The binder covers a largely helical face of Cas2, the CRISPR-associated endonuclease of Halomonas. One helix presents arginines, a histidine and a tryptophan, a neighbouring helix is rich in acidic side chains, and strands and loops complete the surface.

The target sequence is: MAVTGVNWLVCYDIRDSRRLRRVHRCCRHWGMPLQRSVFACALKAEDLGVMIEELRSLMDEGEDDVRLYPIEDLANAIIQGTTRLPLMVESLIRMQQQGIVDDDREPEG

The starting binder, a nanobody of 115 residues, is: EVQLVESGGGLVQAGESLRLSCAASGSSVSEMYVGWYRQPPGKQREGVAAITALGRIFYAESVKGRFAISKANAKNTVYLQMNSLRPEDTAVYYCKVIYWGFLYWGQGTQVTVSS

In silico complex, binder last:
Amino acid sequence: MAVTGVNWLVCYDIRDSRRLRRVHRCCRHWGMPLQRSVFACALKAEDLGVMIEELRSLMDEGEDDVRLYPIEDLANAIIQGTTRLPLMVESLIRMQQQGIVDDDREPEG
Amino acid sequence: EVQLVESGGGLVQAGESLRLSCAASGSSVSEMYVGWYRQPPGKQREGVAAITALGRIFYAESVKGRFAISKANAKNTVYLQMNSLRPEDTAVYYCKVIYWGFLYWGQGTQVTVSS
Repeated sequence: MAVTGVNWLVCYDIRDSRRLRRVHRCCRHWGMPLQRSVFACALKAEDLGVMIEELRSLMDEGEDDVRLYPIEDLANAIIQGTTRLPLMVESLIRMQQQGIVDDDREPEG
Repeated sequence: EVQLVESGGGLVQAGESLRLSCAASGSSVSEMYVGWYRQPPGKQREGVAAITALGRIFYAESVKGRFAISKANAKNTVYLQMNSLRPEDTAVYYCKVIYWGFLYWGQGTQVTVSS
């Protein structure tokens, strides 16, 4: 089982409903939903460029807004309110808070 | 969860072709990012080709026109067709899958191209 260390937040504001669905679906494949229009991703530099180009092909750069913010992890996130996180995100946060897991296991050469 | 089995590597002469396979189990490749990466002797691992869950395809400049990535959903397998192989294509080749935010690596397959 792979465990990921989240190092990017992907946030978007898409002005068209069809493009929004496509951008949301794209982000669902790459990362884990954190909140509406915000995804947590574990991306190496080699994969980040692929994601950026895919998002660019789905958006209208003239009216849409897509932002990627580097972060260290989610271990110190403060979460308040009644919205429940997806179980996978809650598990990831707990594991990061406990220091249990390596976020990227590369094959031996 | 997701398991990956790579195959198709070997020793070939320059100019020949090989087809690498990355067979997935546990979930459908149609919902996966699948990327091929290689680590040449004494060098850092580098990206070769990728096909995203939405079907968008990317290639490293050094392999464009020679390599082709594809998904065979019925076989739950991603292929890397490598044509016109060169000695500098010698490397251990890995498939990597991203599936709903989780990362999975294959164990790697050796490709050696002799001059």

Residues are numbered sequentially along each chain, not by an antibody scheme. Every structure and binding outcome here is computed rather than measured. Each trial makes substitutions in the template, the best binder so far, and is judged against it.

The first trial is E31D, in CDR1, where the binder's Glu31 forms a backbone hydrogen bond to target His29. Under E31D, the predicted affinity does not move appreciably. Aspartate keeps both the bond and the negative charge, so the extra length of glutamate appears dispensable. The template retains Glu31.

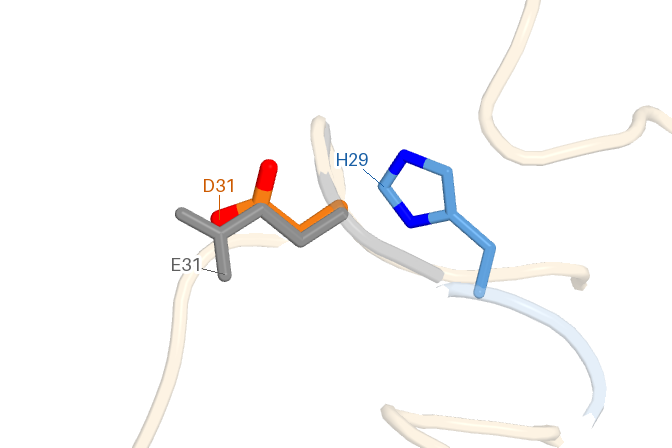
E31D beside target His29, with the old side chain in gray, the new one in orange and target residues in blue, as in all close-ups. Only one of the repeated predictions is pictured each time, with dashes for its possible hydrogen bonds; the text counts only contacts that most of the models share.

Next comes L54S+F102I. In CDR2, Leu54 lies against target Arg25, Cys26, His29 and Glu54, while Phe102 in CDR3 rests on target Met32 and Met88. Introducing the pair is predicted to lower binding, and the binder can no longer be placed reliably. Both substitutions remove nonpolar surface, but their effects cannot be separated, and neither is kept.

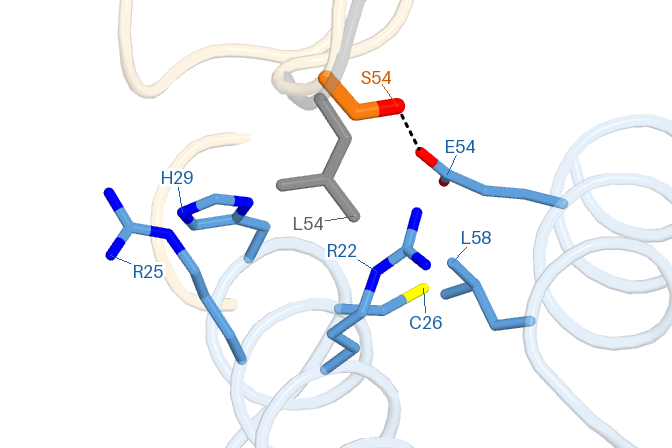
L54S with target Arg22, Arg25, Cys26, His29, Glu54 and Leu58.

F102H changes only the ring that meets those two target methionines. With F102H in place, modelled binding is about the same as for the template. The histidine makes no persistent contact, which suggests that the phenylalanine contributes little. The template is unchanged.

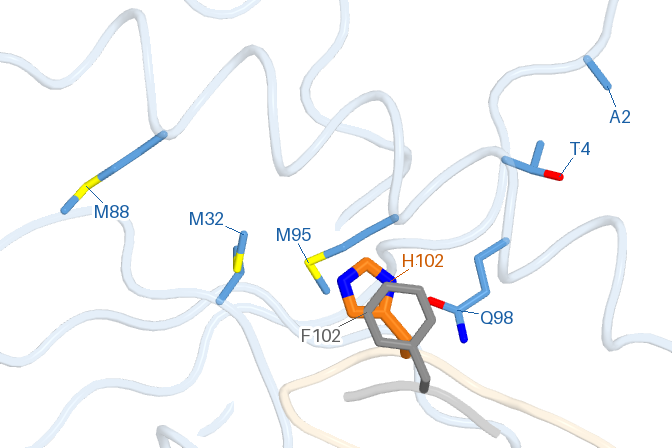
F102H with nearby target residues, including Met32 and Met88.

L54Y+K96Y replaces the leucine lodged beside target Cys26 and the CDR3 lysine that forms salt bridges with target Glu46 and Asp47. With these substitutions, the modelled complex seems far more loosely bound and has no dependable geometry. A ring may crowd the leucine's site, and tyrosine cannot supply the lysine's charge. Either could account for the loss, and both are discarded.

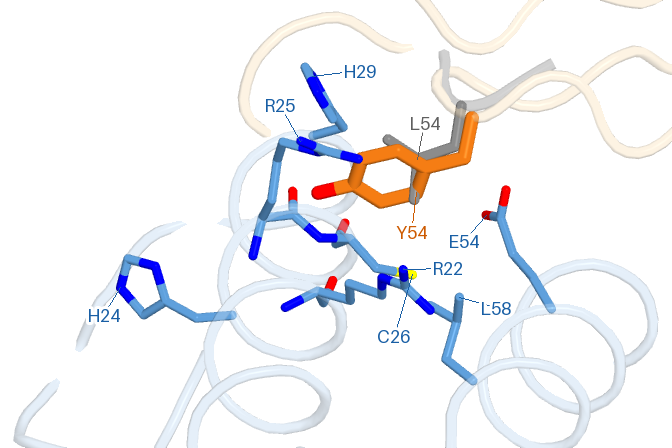
L54Y, laid onto the template's pose, with target residues including Arg25, Cys26, His29 and Glu54.

E31S returns to the glutamate whose backbone bonds to target His29. The expectation is that E31S weakens binding. The bond survives and the binder's Ile98 gains contact with target Asp47, so the contacts do not explain the decline. Since aspartate is tolerated, negative charge may help near the target's arginine-bearing helix. Glu31 stays.

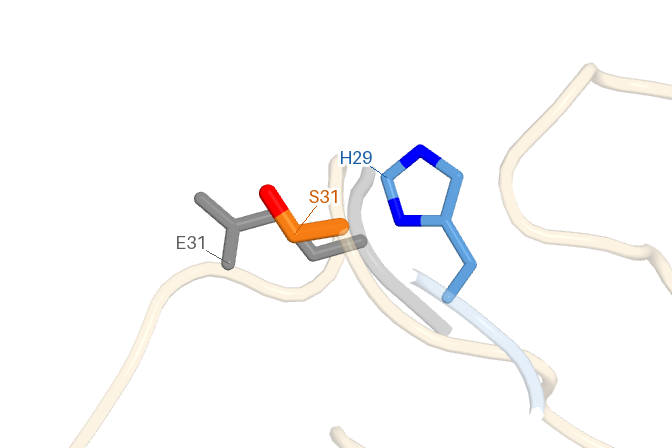
E31S beside target His29.

L54V shortens the leucine that touches target Arg25, Cys26, His29 and Glu54. Under this substitution alone, predicted affinity moves sharply downward, and the binding mode becomes uncertain. Valine is also hydrophobic, but it branches close to the backbone and probably cannot reach as far between the two helices. Leucine, absent from every variant tried here, remains in the template.

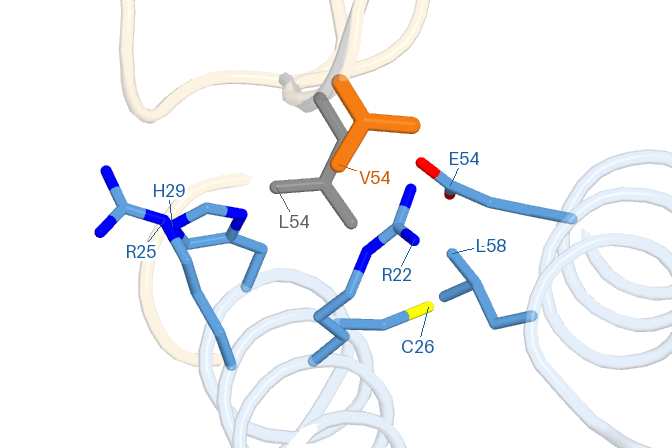
L54V with target Arg22, Arg25, Cys26, His29, Glu54 and Leu58.

W100K alters a CDR3 tryptophan that leans on target Arg28 and shares a backbone-to-backbone hydrogen bond with target His29. Introducing W100K is predicted to raise binding. Lysine keeps the bond but gives up the Arg28 contact, while the binder's Ile98 meets target Asp47. That last contact also accompanies E31S, so it is a poor explanation. A flexible side chain may simply let the loop settle better. Lys100 enters the template.

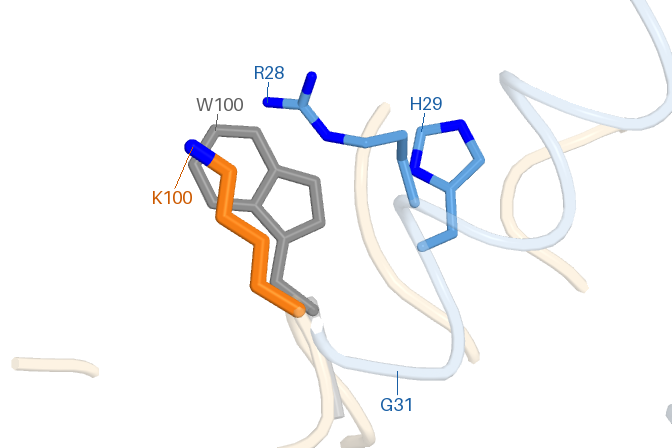
W100K with target Arg28, His29 and Gly31.

Y33L concerns a CDR1 tyrosine that now lies across target Trp30 and Val50. With Y33L in place, computed binding is weaker than for the template. Leucine still touches Trp30 but misses Val50, and a salt bridge regained between the binder's Arg45 and target Glu106 does not compensate. The ring's reach seems useful, and Tyr33 is retained.

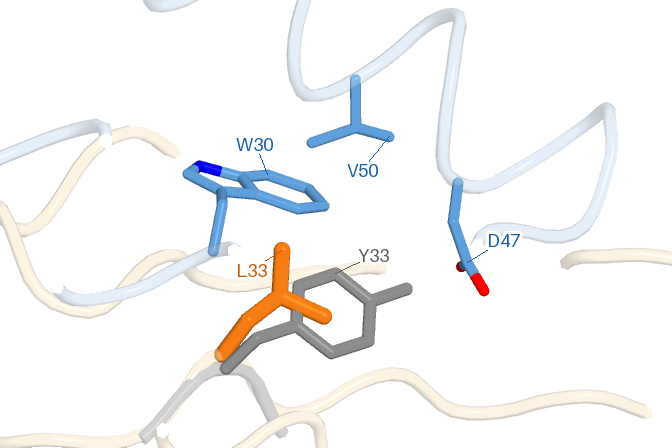
Y33L with target Trp30, Asp47 and Val50.

E31G removes the side chain from the residue hydrogen-bonded through its backbone to target His29. With E31G, the modelled complex seems more loosely bound. The bond again persists, while the binder's Ile98 gains contact with target Leu43 and its Arg56 loses contact with target Ser57. Both neutral replacements thus fall behind both acids, which suggests a role for charge, although no salt bridge appears. The glutamate is kept.

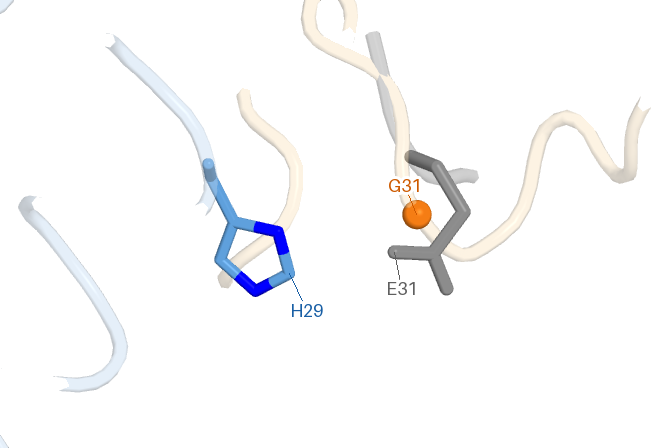
E31G beside target His29.

T52Y+L103Y introduces tyrosines into CDR2 and CDR3. Thr52 nestles against target Glu54 and hydrogen-bonds to it, whereas Leu103 only grazes target Ala42 and Asp102. The prediction is that the pair greatly weakens binding, leaving no trustworthy arrangement. Crowding at the closely engaged threonine is a plausible cause, but the trial does not isolate it. Neither tyrosine is adopted.

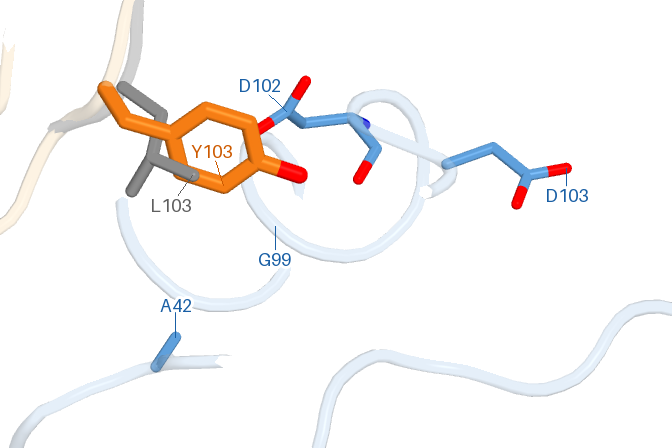
L103Y, laid onto the template's pose, with target Ala42, Gly99, Asp102 and Asp103.

R56H changes a CDR2 arginine that lies along target Glu54 and Ser57, with a hydrogen bond to the serine. Under R56H, predicted affinity moves upward. Histidine gives up Ser57 but stays against Glu54 and now hydrogen-bonds to it. The compact ring probably positions a donor better for this carboxylate than the long arginine does. His56 joins Lys100 in the template.

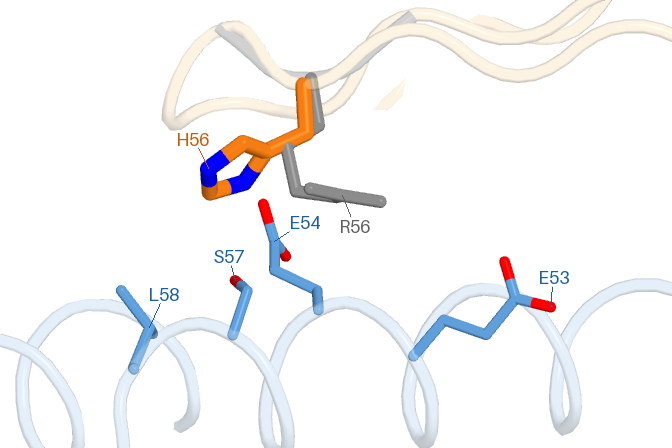
R56H with target Glu53, Glu54, Ser57 and Leu58.

T52I alters the binder's other hydrogen-bonding partner for target Glu54. Introducing T52I is expected to lower binding steeply, and no reliable pose emerges. Isoleucine keeps threonine's branching but is larger and has no hydroxyl. Together with the tyrosine variant, this suggests that the carboxylate needs a small polar neighbour here. Thr52 stays.

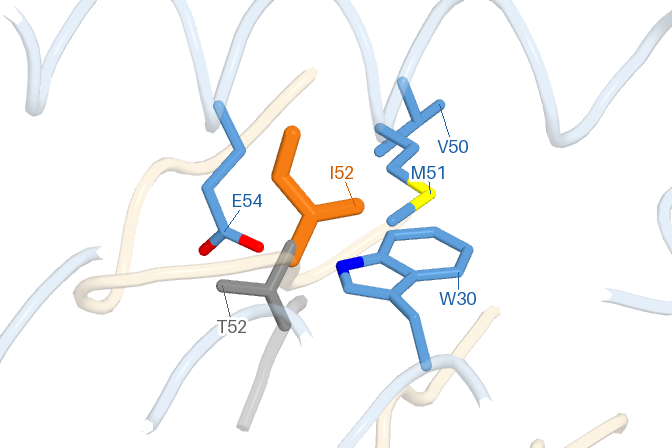
T52I, laid onto the template's pose, with target Trp30, Val50, Met51 and Glu54.

Y99H exchanges a CDR3 ring that only brushes target His29. With Y99H in place, predicted binding is about the same as for the template. Histidine makes equally slight contact, so there is probably little to gain or lose. The template keeps its tyrosine.

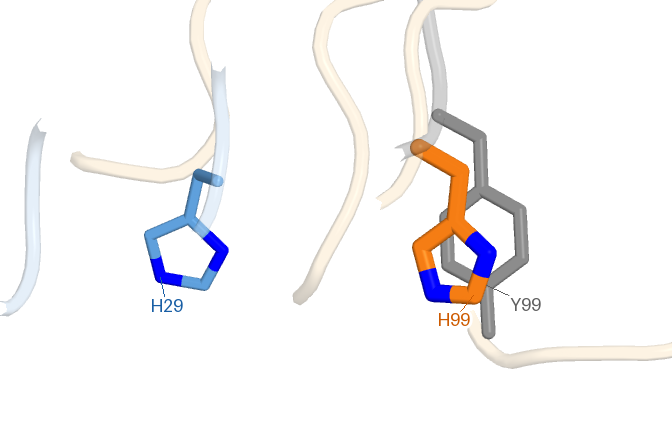
Y99H beside target His29.

A53Q+K100T involves two binder residues that meet target His29, the CDR2 alanine by packing and the lysine by its backbone hydrogen bond. With this pair, the modelled complex seems much more loosely bound, and its geometry is unresolved. Glutamine may be too large for the space, or the branched threonine may disturb the CDR3 backbone. The cause remains open, and neither is carried forward.

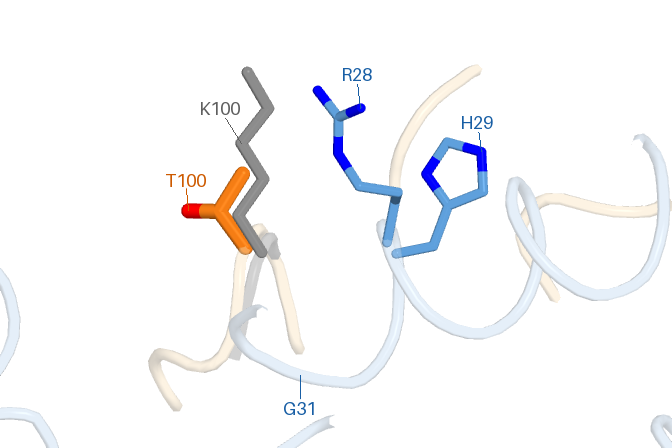
K100T, laid onto the template's pose, with target Arg28, His29 and Gly31.

H56D+L103R replaces the histidine bonded to target Glu54 and the leucine at the fringe of target Ala42. The expectation is that the pair weakens binding. Asp56 loses the hydrogen bond and brings like charge close to Glu54. Arg103 rests on Ala42 and forms a salt bridge with target Asp102, but also approaches the positive target Lys44. The binder's Lys96 meanwhile loses its bridge to target Glu46. These costs seem to outweigh the new ion pair, though neither substitution can be blamed alone. The template stands.

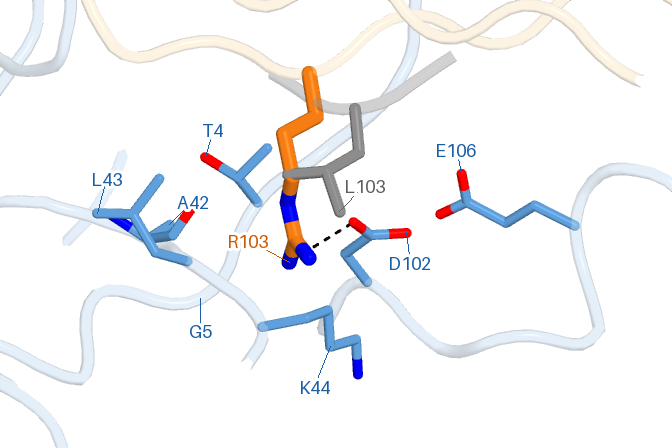
L103R with target residues including Ala42, Lys44 and Asp102.

Y33W enlarges the ring that covers target Trp30 and Val50 and, in this template, hydrogen-bonds to target Asp47. Under Y33W, predicted affinity moves far downward, with no well-defined complex. The indole may be too broad, and it lacks the hydroxyl. Since the smaller leucine also falls short, the site seems matched to tyrosine, which is retained.

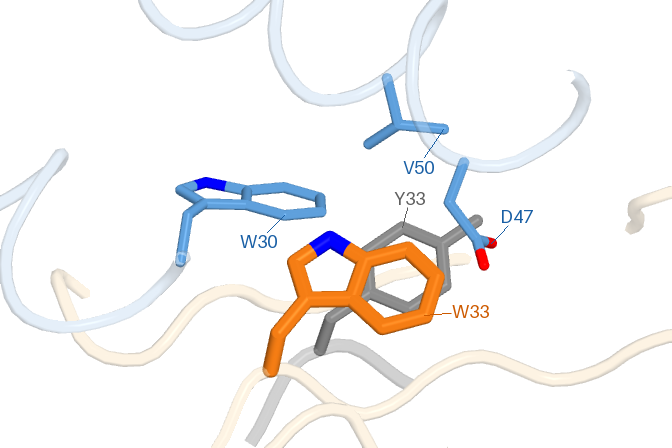
Y33W, laid onto the template's pose, with target Trp30, Asp47 and Val50.

A53G+G101F trims the alanine resting on target His29 and adds a ring to a CDR3 glycine that skims target residues His29 through Met32, along with Ala42. Introducing the pair is predicted to raise binding greatly. Gly53 keeps only faint contact with His29, while Phe101 settles among target Val6, Met32, Ala40, Cys41, Ala42, Met88, Val89 and Leu92.

Elsewhere, the binder's His56 reaches target Leu58, Tyr99 presses on target His29, and Lys100 hydrogen-bonds to the backbone of target Arg28. Tyr33 loses its bond to target Asp47, Tyr37 its packing with target Glu46, and Phe102 its contact with target Met32. Filling a hydrophobic pocket is the likeliest source of the gain, but Gly53 may contribute, and neither substitution is tested alone. Both are kept.

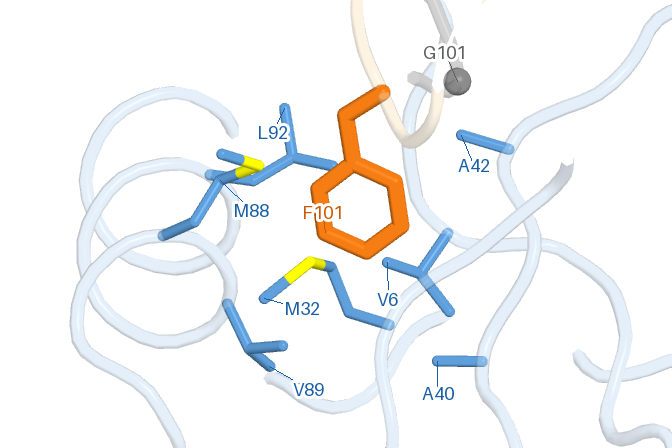
G101F with target Val6, Met32, Ala40, Ala42, Met88, Val89 and Leu92.

The best design overall therefore carries A53G+R56H+W100K+G101F. Its interface is modelled with confidence, and its predicted binding is far stronger than that of the starting nanobody.

Its sequence is: EVQLVESGGGLVQAGESLRLSCAASGSSVSEMYVGWYRQPPGKQREGVAAITGLGHIFYAESVKGRFAISKANAKNTVYLQMNSLRPEDTAVYYCKVIYKFFLYWGQGTQVTVSS

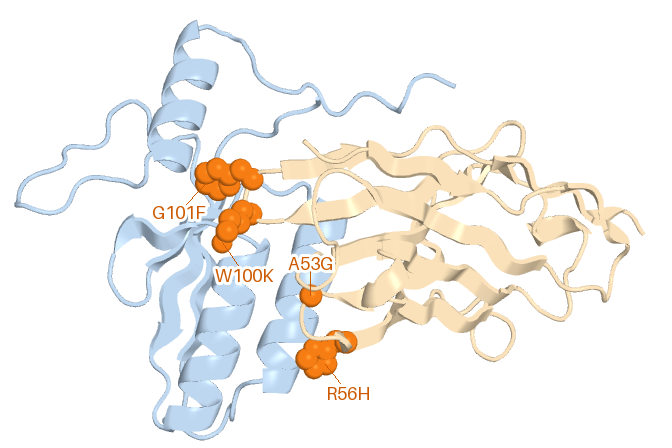
The whole final complex, with the target in pale blue, the binder in pale orange and side chains that differ from the start as orange spheres.

Against this target, the predictions favor a binder that combines close nonpolar fit with well-placed partners for the acidic helix. In CDR3, they favor phenylalanine at position 101, in the pocket around target Met32 and Met88, in a design that also has glycine at 53. Lysine is preferred to tryptophan at 100, where the backbone bonds to target His29. Lys96 pairs with target Glu46 and Asp47, though its contribution is not isolated.

In CDR2, the predictions favor leucine at 54 between the helices, with a small hydroxyl side chain at 52 and histidine at 56 bonding to target Glu54. In CDR1, they favor tyrosine at 33 over target Trp30 and Val50, and an acid at 31. Binder positions 99 and 102 accept histidine with little predicted change. The changes to avoid are a shorter side chain at 54, nonpolar bulk at 52, leucine or tryptophan at 33, loss of the charge at 31 and, more tentatively, a negative charge facing target Glu54.